Client: How does a binder grip a surface where acidic side chains, which favor water, lie among aromatic and aliphatic ones, which favor burial? That is the problem on Tdpoz3, from Araneoidea, and my starting binder is a nanobody.

Target, possibly a single domain: MCISNSVVGEMYKADDLKEDFETLYAEGILSDVKLRTANFTFQAHKNILSVRSPVFRAMFTTEMKEKTQECIDIPDLEDDTLHKMLLYVYTNS

Starting nanobody: EVQLVESGGGLVQTGDSLRLSCAASGSTSGILFMAWFRQAPGKQRELVARVAKTGTAQYADFAKVRFTISRDTAKQTVYLQMSSLRPEDTAVYYCAVTRDGEYYWGQGTQVTVSS

This is the structural model for those sequences.
């Protein structure tokens, strides 16, 4: 069964992809990795992190255990710092 | 430009429940997260929970089992339902919102849990 043209025509009409990626970060839509500070766990997306960070790209594309990890510990970052970093990664803001 | 008013704190006993409320007013469009933080005496302020516009919630490890954050978008109000309270939960609890990468803070409400 093929997907109909009516399904394709029901895309969101966002004026700015920045808002779409902000939503992706905030709502954790289809997130596939967790980033954990000392006290808090953030949801994120490996593909977004990989295209925006050579460190994450290497981490997720090597044959090491990080490629299969669903949770990455970053205990030295404060929660607010990681939040602001992620917002920048997703929205370039 | 955003005003936050917390309520619901108080003195309770170990094992009790409390529900904190925080109403946001003023320029509330563009709020990404509504959140609760807490600060115990002599400790750094720590994020307890945050909730996005659609109700997706995220919790600190210590809060995952015992606390529930929720948001009434029509009222621009965030709640923190705290259950099975312990003396280590004693802190000032602050409501916060994030907008344009900045935090806006409430005045805080004291929660004291006696043993």
């Amino acid at each position: 069964m093929c997907i109909s043209n009516s399904v394709v025509g029901e895309m969101y009409k966002a004026d700015d992809l920045k808002e779409d990626f902000e939503t992706l970060y905030a709502e954790g839509i289809l997130s596939d990795v967790k980033l954990r500070t000392a006290n808090f766990t953030f949801q994120a997306h490996k593909n977004i992190l990989s295209v925006r960070s050579p460190v994450f790209r290497a981490m997720f594309t090597t044959e090491m255990k990080e490629k299969t990890q669903e949770c990455i510990d970053i205990p030295d970052l404060e929660d607010d710092t990681l939040h602001k970093m992620l917002l920048y990664v997703y929205t370039n803001s | 430009e955003v005003q936050l008013v917390e309520s619901g704190g108080g003195l309770v006993q170990t094992g009790d429940s409390l529900r904190l409320s925080c109403a946001a007013s003023g320029s509330t469009s563009g709020i990404l997260f509504m959140a609760w933080f807490r600060q115990a005496p002599g400790k750094q302020r720590e994020l307890v929970a945050r909730v996005a516009k659609t109700g997706t919630a995220q919790y600190a490890d210590f809060a995952k089992v015992r606390f529930t954050i929720s948001r009434d978008t029509a009222k621009q109000t965030v709640y923190l339902q705290m259950s099975s309270l312990r003396p280590e939960d004693t802190a000032v609890y602050y409501c916060a919102v994030t907008r344009d990468g900045e935090y806006y803070w409430g005045q805080g409400t004291q929660v004291t849990v006696s043993s």

Consultant: It has to cover the greasy groups without stranding the charged ones. Every structure and binding effect I describe is a computed prediction, not an experimental finding. Numbering is sequential along each chain, with no antibody scheme. Each mutant is compared with the parent sequence, meaning the best design so far.

Client: What is the expected binding outcome of p.Tyr103Phe, in the binder's CDR3?

Consultant: Probably improved binding, and this becomes the parent sequence. Tyr103 packs against target Asp80, while Phe103 also reaches target His83. Removing the hydroxyl may let the ring settle against that helix. Other contacts shift too, including a new salt bridge from binder Arg45 to Asp80, so the gain may not be purely local.

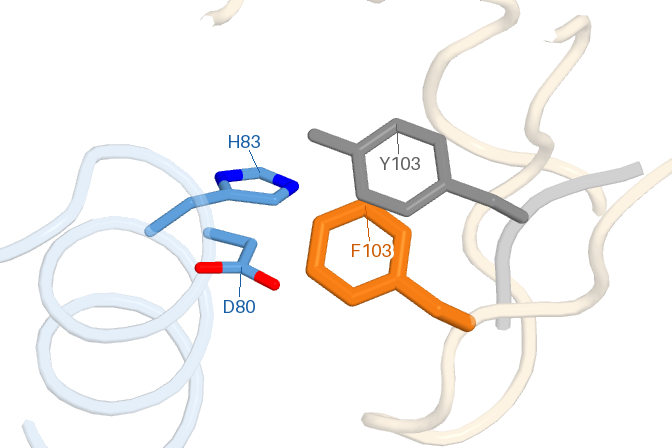
Binder p.Tyr103Phe beside target Asp80 and His83, with the old side chain gray, the new one orange and target residues blue. Only one of the repeated predictions is pictured each time, with dashes for its possible hydrogen bonds; the text follows the consensus of the predictions, so the two can differ.

Client: Does p.Gln58Trp, in CDR2, make a better binder than the parent sequence?

Consultant: No, it is predicted to be far poorer, and is set aside. Gln58 rests on target Phe40. With tryptophan, no reliable bound arrangement emerges, so contacts cannot explain the loss.

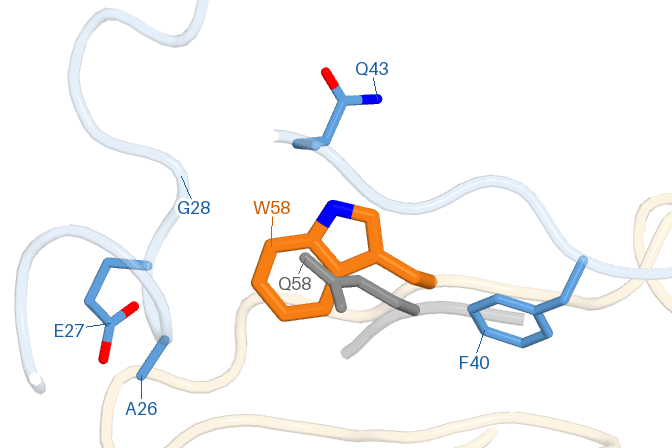
Binder p.Gln58Trp with target Ala26, Glu27, Phe40 and Gln43.

Client: How would you characterise the impact of p.Phe33Leu, in CDR1, together with p.Gln58Trp on the bound state?

Consultant: It is predicted to be stabilised, and both substitutions enter the parent sequence. Phe33 touches target Tyr25, Ala26 and His83, whereas Leu33 keeps only Ala26. Trp58 retains target Phe40 and extends to Glu27. Since tryptophan fares badly alone, I infer that the smaller residue at 33 lets the binder sit in a way that accommodates it. Leucine's effect without tryptophan is unknown.

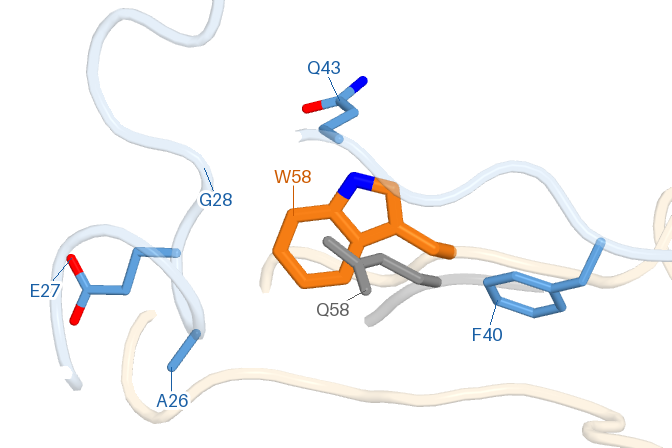
The p.Gln58Trp substitution of the double mutant, with target Ala26, Glu27, Phe40 and Gln43.

Client: Weaker or stronger: the binder with p.Leu33Arg in CDR1 and p.Thr54Pro in CDR2?

Consultant: Much weaker, by prediction, so neither is kept. In the parent sequence, Leu33 lies against target Ala26 and Thr54 only grazes target Glu27. The mutant has no dependable placement. Arginine may bring too much bulk and charge to a nonpolar contact, or proline may distort CDR2; I cannot separate them.

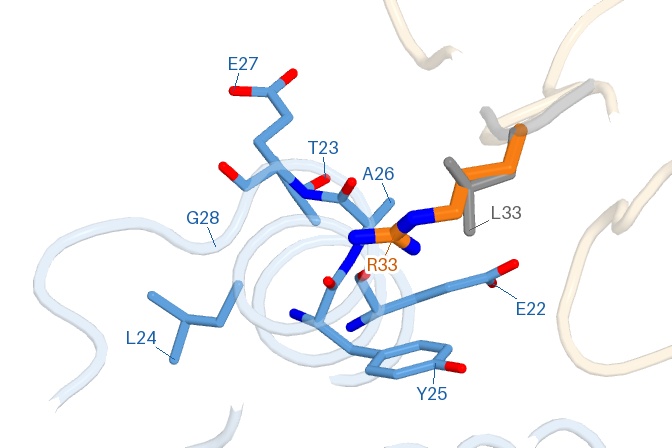
Binder p.Leu33Arg, overlaid on the parent sequence's pose, with target Glu22, Tyr25, Ala26 and Glu27.

Client: What should I expect from p.Arg50Tyr, in CDR2?

Consultant: Probably greatly diminished binding, so arginine stays. Arg50 hydrogen-bonds to target Tyr25 and leans on Phe40, while the tyrosine mutant cannot be placed with confidence. A rigid ring presumably cannot replace a long, flexible side chain that both packs and donates hydrogen bonds.

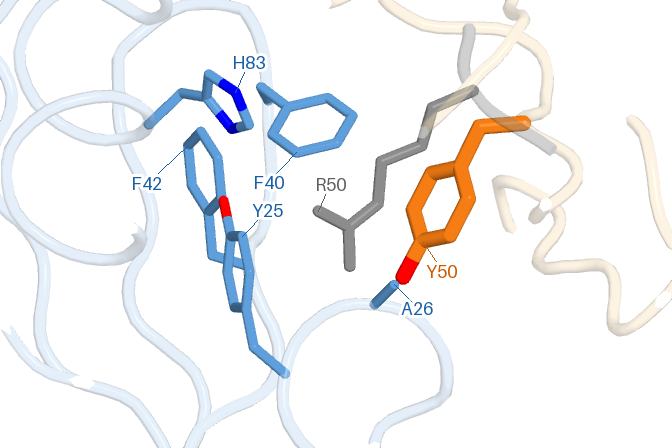
Binder p.Arg50Tyr with target Tyr25, Phe40, Phe42 and His83.

Client: Is the version with p.Leu33Phe in CDR1 and p.Gly101Asp in CDR3 a better binder?

Consultant: No, the prediction is far poorer, and both are dropped. Leu33 contacts target Ala26, and Gly101 makes a backbone hydrogen bond to target Glu22. No trustworthy complex emerges for the mutant. It restores the Phe33 and Trp58 pairing that fared badly earlier, and may also put an acid near Glu22. Either could be responsible.

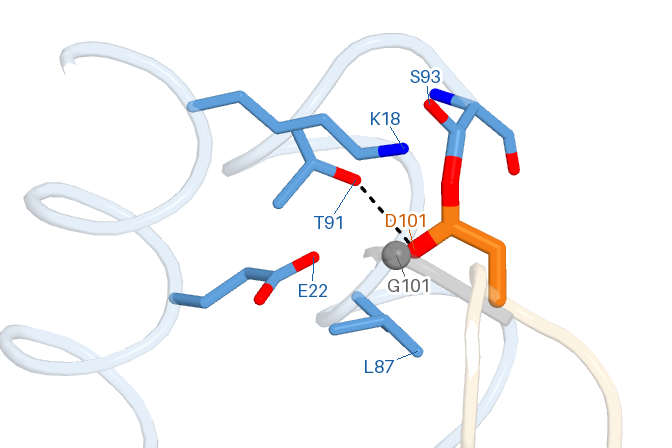
Binder p.Gly101Asp with target Lys18, Glu22, Leu87 and Thr91.

Client: How does p.Leu32Thr, in CDR1, affect the bound state?

Consultant: The model has it stabilised, and Thr32 joins the parent sequence. Leucine merely packs against target Glu22; threonine packs and adds a hydrogen bond, which plausibly suits a carboxylate better. Meanwhile, binder Thr98 switches its hydrogen bond from Glu22 to target His83, and binder Arg50 picks up target Phe42.

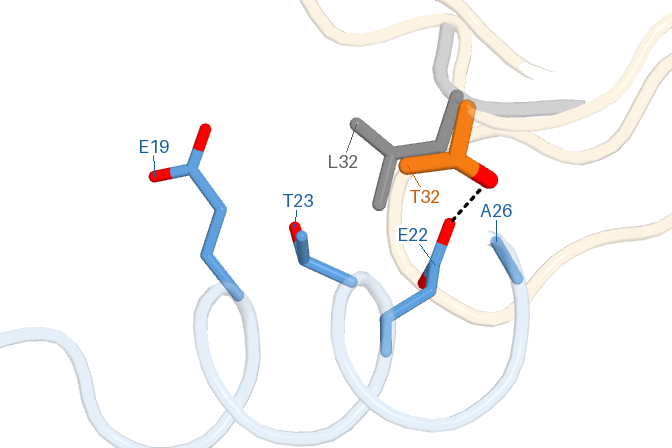
Binder p.Leu32Thr with target Glu19, Glu22, Thr23 and Ala26.

Client: Weaker or stronger with p.Phe103His, in CDR3?

Consultant: Neither, as predicted, so phenylalanine remains. Both rings lie against target His83 and Lys84. Histidine adds a hydrogen bond to His83 without evident benefit, perhaps because it gives up bonds to water in exchange.

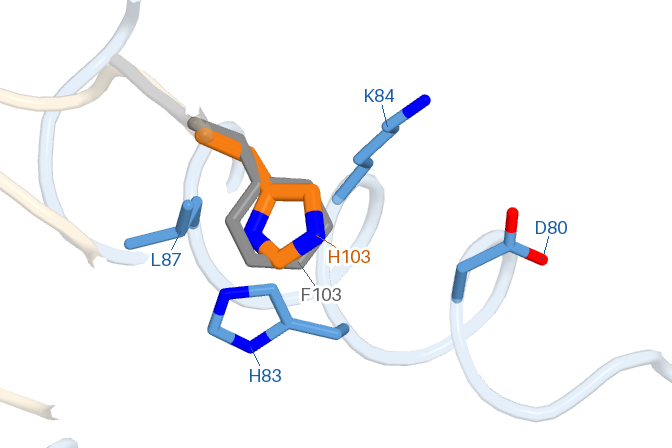
Binder p.Phe103His with target Asp80, His83, Lys84 and Leu87.

Client: What is the expected outcome of p.Phe103Asn?

Consultant: Probably much diminished binding, and it is not kept. Asn103 hydrogen-bonds to target His83 but loses the ring's packing on His83 and Lys84. Binder Thr98 also stops packing on His83. Taken with histidine, this suggests that the flat ring matters more here than the hydrogen bond.

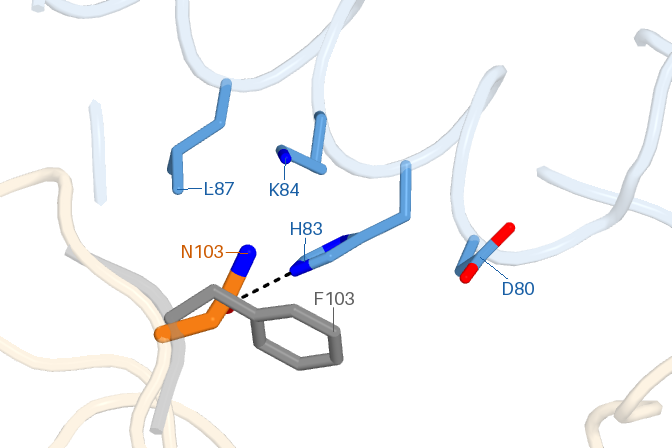
Binder p.Phe103Asn with target Asp80, His83, Lys84 and Leu87.

Client: Would p.Thr98Val, in CDR3, bind better than the parent sequence?

Consultant: No, it is predicted to bind far worse, so threonine stays. Thr98 nestles among target Glu22, His83 and Leu87, hydrogen-bonding to His83. Valine keeps Glu22 and Leu87 but loses His83 altogether. The two side chains have nearly the same shape, which points to the hydroxyl as the important feature.

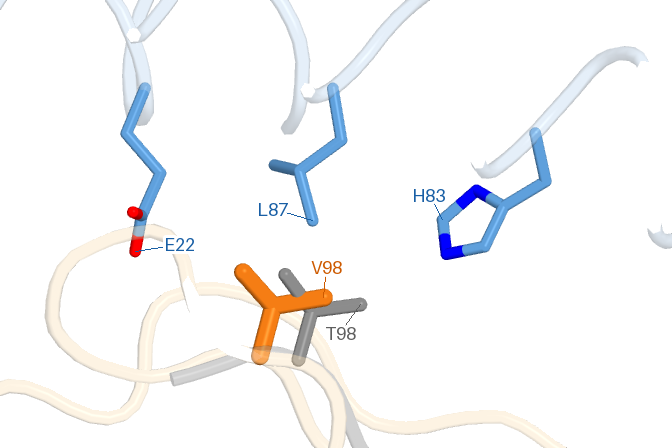
Binder p.Thr98Val with target Glu22, His83 and Leu87.

Client: How would you characterise the bound state with p.Asp100Asn, also in CDR3?

Consultant: Essentially unaltered in the prediction, and the parent sequence keeps aspartate. Asn100 gives up the salt bridge to target Lys18 but preserves the backbone hydrogen bonds to Lys18 and Glu22. The charge pair seems dispensable while those bonds hold.

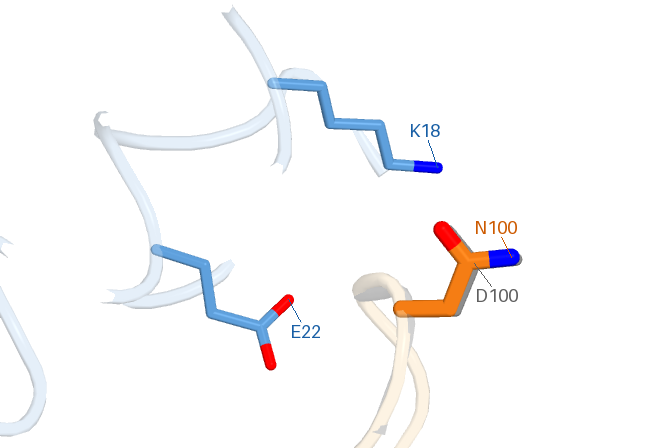
Binder p.Asp100Asn with target Lys18 and Glu22.

Client: Weaker or stronger: the binder with p.Thr98Glu?

Consultant: Much weaker, the model says, and it is discarded. Glu98 still touches target Leu87, but loses threonine's hold on His83 and brings a negative charge close to target Glu22. Binder Phe103 also slips off target Lys84. Repulsion probably compounds the loss of His83 seen with valine.

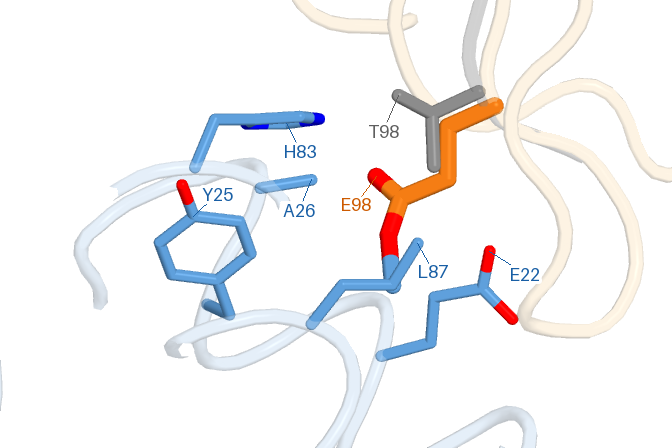
Binder p.Thr98Glu with target Glu22, Tyr25, His83 and Leu87.

Client: What do you expect of p.Arg50Tyr now that the parent sequence carries Thr32?

Consultant: Probably greatly diminished binding again, so Arg50 stays. Here arginine hydrogen-bonds to target Tyr25 and packs against both Phe40 and Phe42, while tyrosine yields no credible complex. The same result in both backgrounds suggests that this aromatic patch suits arginine's reach and flat, charged tip.

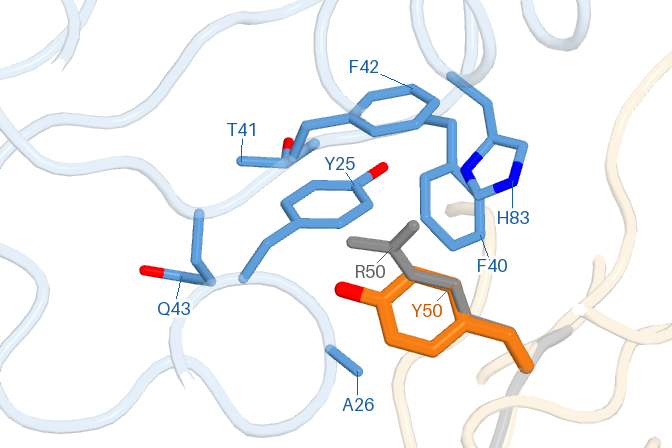
Binder p.Arg50Tyr, overlaid on the parent sequence's pose, with target Tyr25, Phe40, Phe42 and His83.

Client: Is the p.Thr32Ser version, in CDR1, a better binder?

Consultant: No, they are predicted to be on par, and threonine is retained. Serine preserves both the hydrogen bond and the packing with target Glu22. The shared hydroxyl appears to matter more than threonine's methyl group.

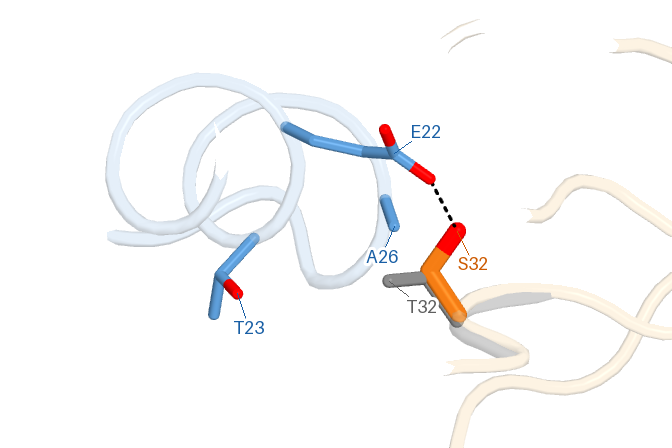
Binder p.Thr32Ser with target Glu22, Thr23 and Ala26.

Client: What does p.Gly101Glu, in CDR3, do to the bound state?

Consultant: It is predicted to be severely destabilised, so glycine stays. Gly101 bonds through its backbone to target Glu22, whereas the mutant has no convincing bound arrangement. A side chain may disturb this closely fitted loop, and an acidic one could also repel Glu22.

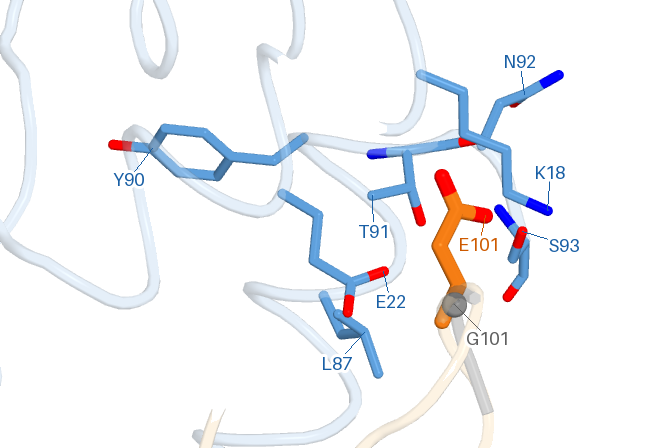
Binder p.Gly101Glu, overlaid on the parent sequence's pose, with target Lys18, Glu22, Leu87 and Thr91.

Client: Weaker or stronger with p.Gly101Phe?

Consultant: Weaker in the prediction, though less drastically than with glutamate, and it is not adopted. Phe101 keeps the backbone bond to target Glu22 and adds packing on Lys18, Glu19, Glu22, Thr91 and Ser93. However, binder Asp100 loses its backbone bond and salt bridge to Lys18 and ends up near the like-charged Glu19. I infer that making room for the ring displaces the loop, costing more than the added contact returns.

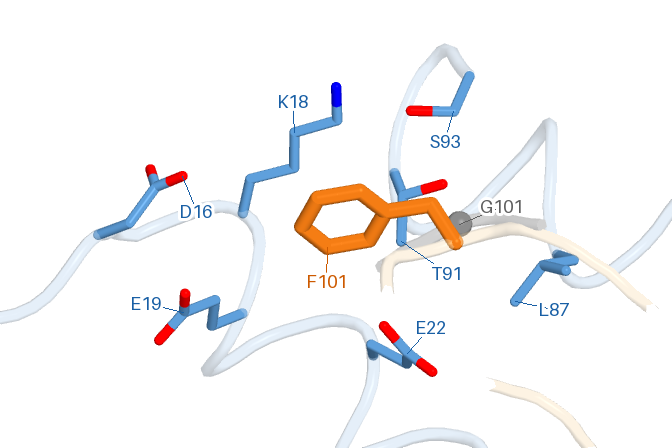
Binder p.Gly101Phe with target Lys18, Glu19, Glu22, Thr91 and Ser93.

Client: Which design comes out best overall?

Consultant: The one carrying p.Leu32Thr, p.Phe33Leu, p.Gln58Trp and p.Tyr103Phe. It is predicted to bind far better than the starting nanobody, with a confidently modelled interface.

Its sequence: EVQLVESGGGLVQTGDSLRLSCAASGSTSGITLMAWFRQAPGKQRELVARVAKTGTAWYADFAKVRFTISRDTAKQTVYLQMSSLRPEDTAVYYCAVTRDGEFYWGQGTQVTVSS

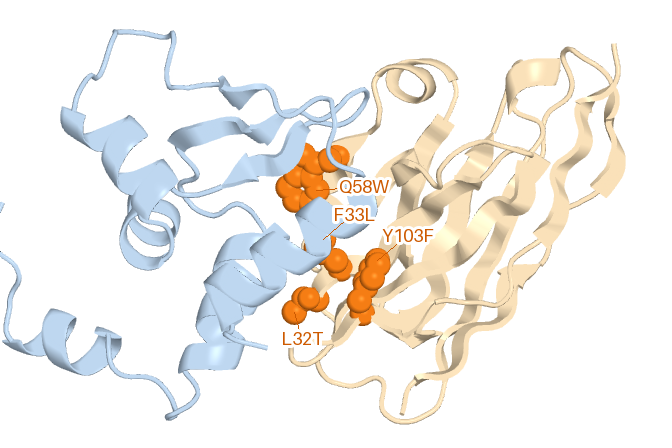
The final complex, with the target pale blue, the binder pale orange and side chains that differ from the start as orange spheres.

Client: So what does this target want from a binder?

Consultant: Along the helices, the predictions favor small hydroxyl side chains and a ring: threonine or serine at binder position 32 for target Glu22, threonine at 98 for target His83, and phenylalanine or histidine at 103 against target His83 and Lys84. Binder positions 100 and 101 hold target Lys18 and Glu22 through the backbone, with aspartate or asparagine at 100 and glycine at 101.

Around target Tyr25, Phe40 and Phe42, they favor binder Arg50, with Trp58 covering Phe40 when paired with Leu33. The binder's framework also takes part, with Phe37, Leu47 and Trp105 around target Asp79 and Asp80, and Asp61 at target Asn39, though no mutant probes those positions.

They disfavor acids at binder positions 98 and 101 near target Glu22, bulk at 101, valine at 98, tyrosine at 50, losing the ring at 103, and pairing Phe33 with Trp58. Extra contacts appear to help only when the existing fit survives them.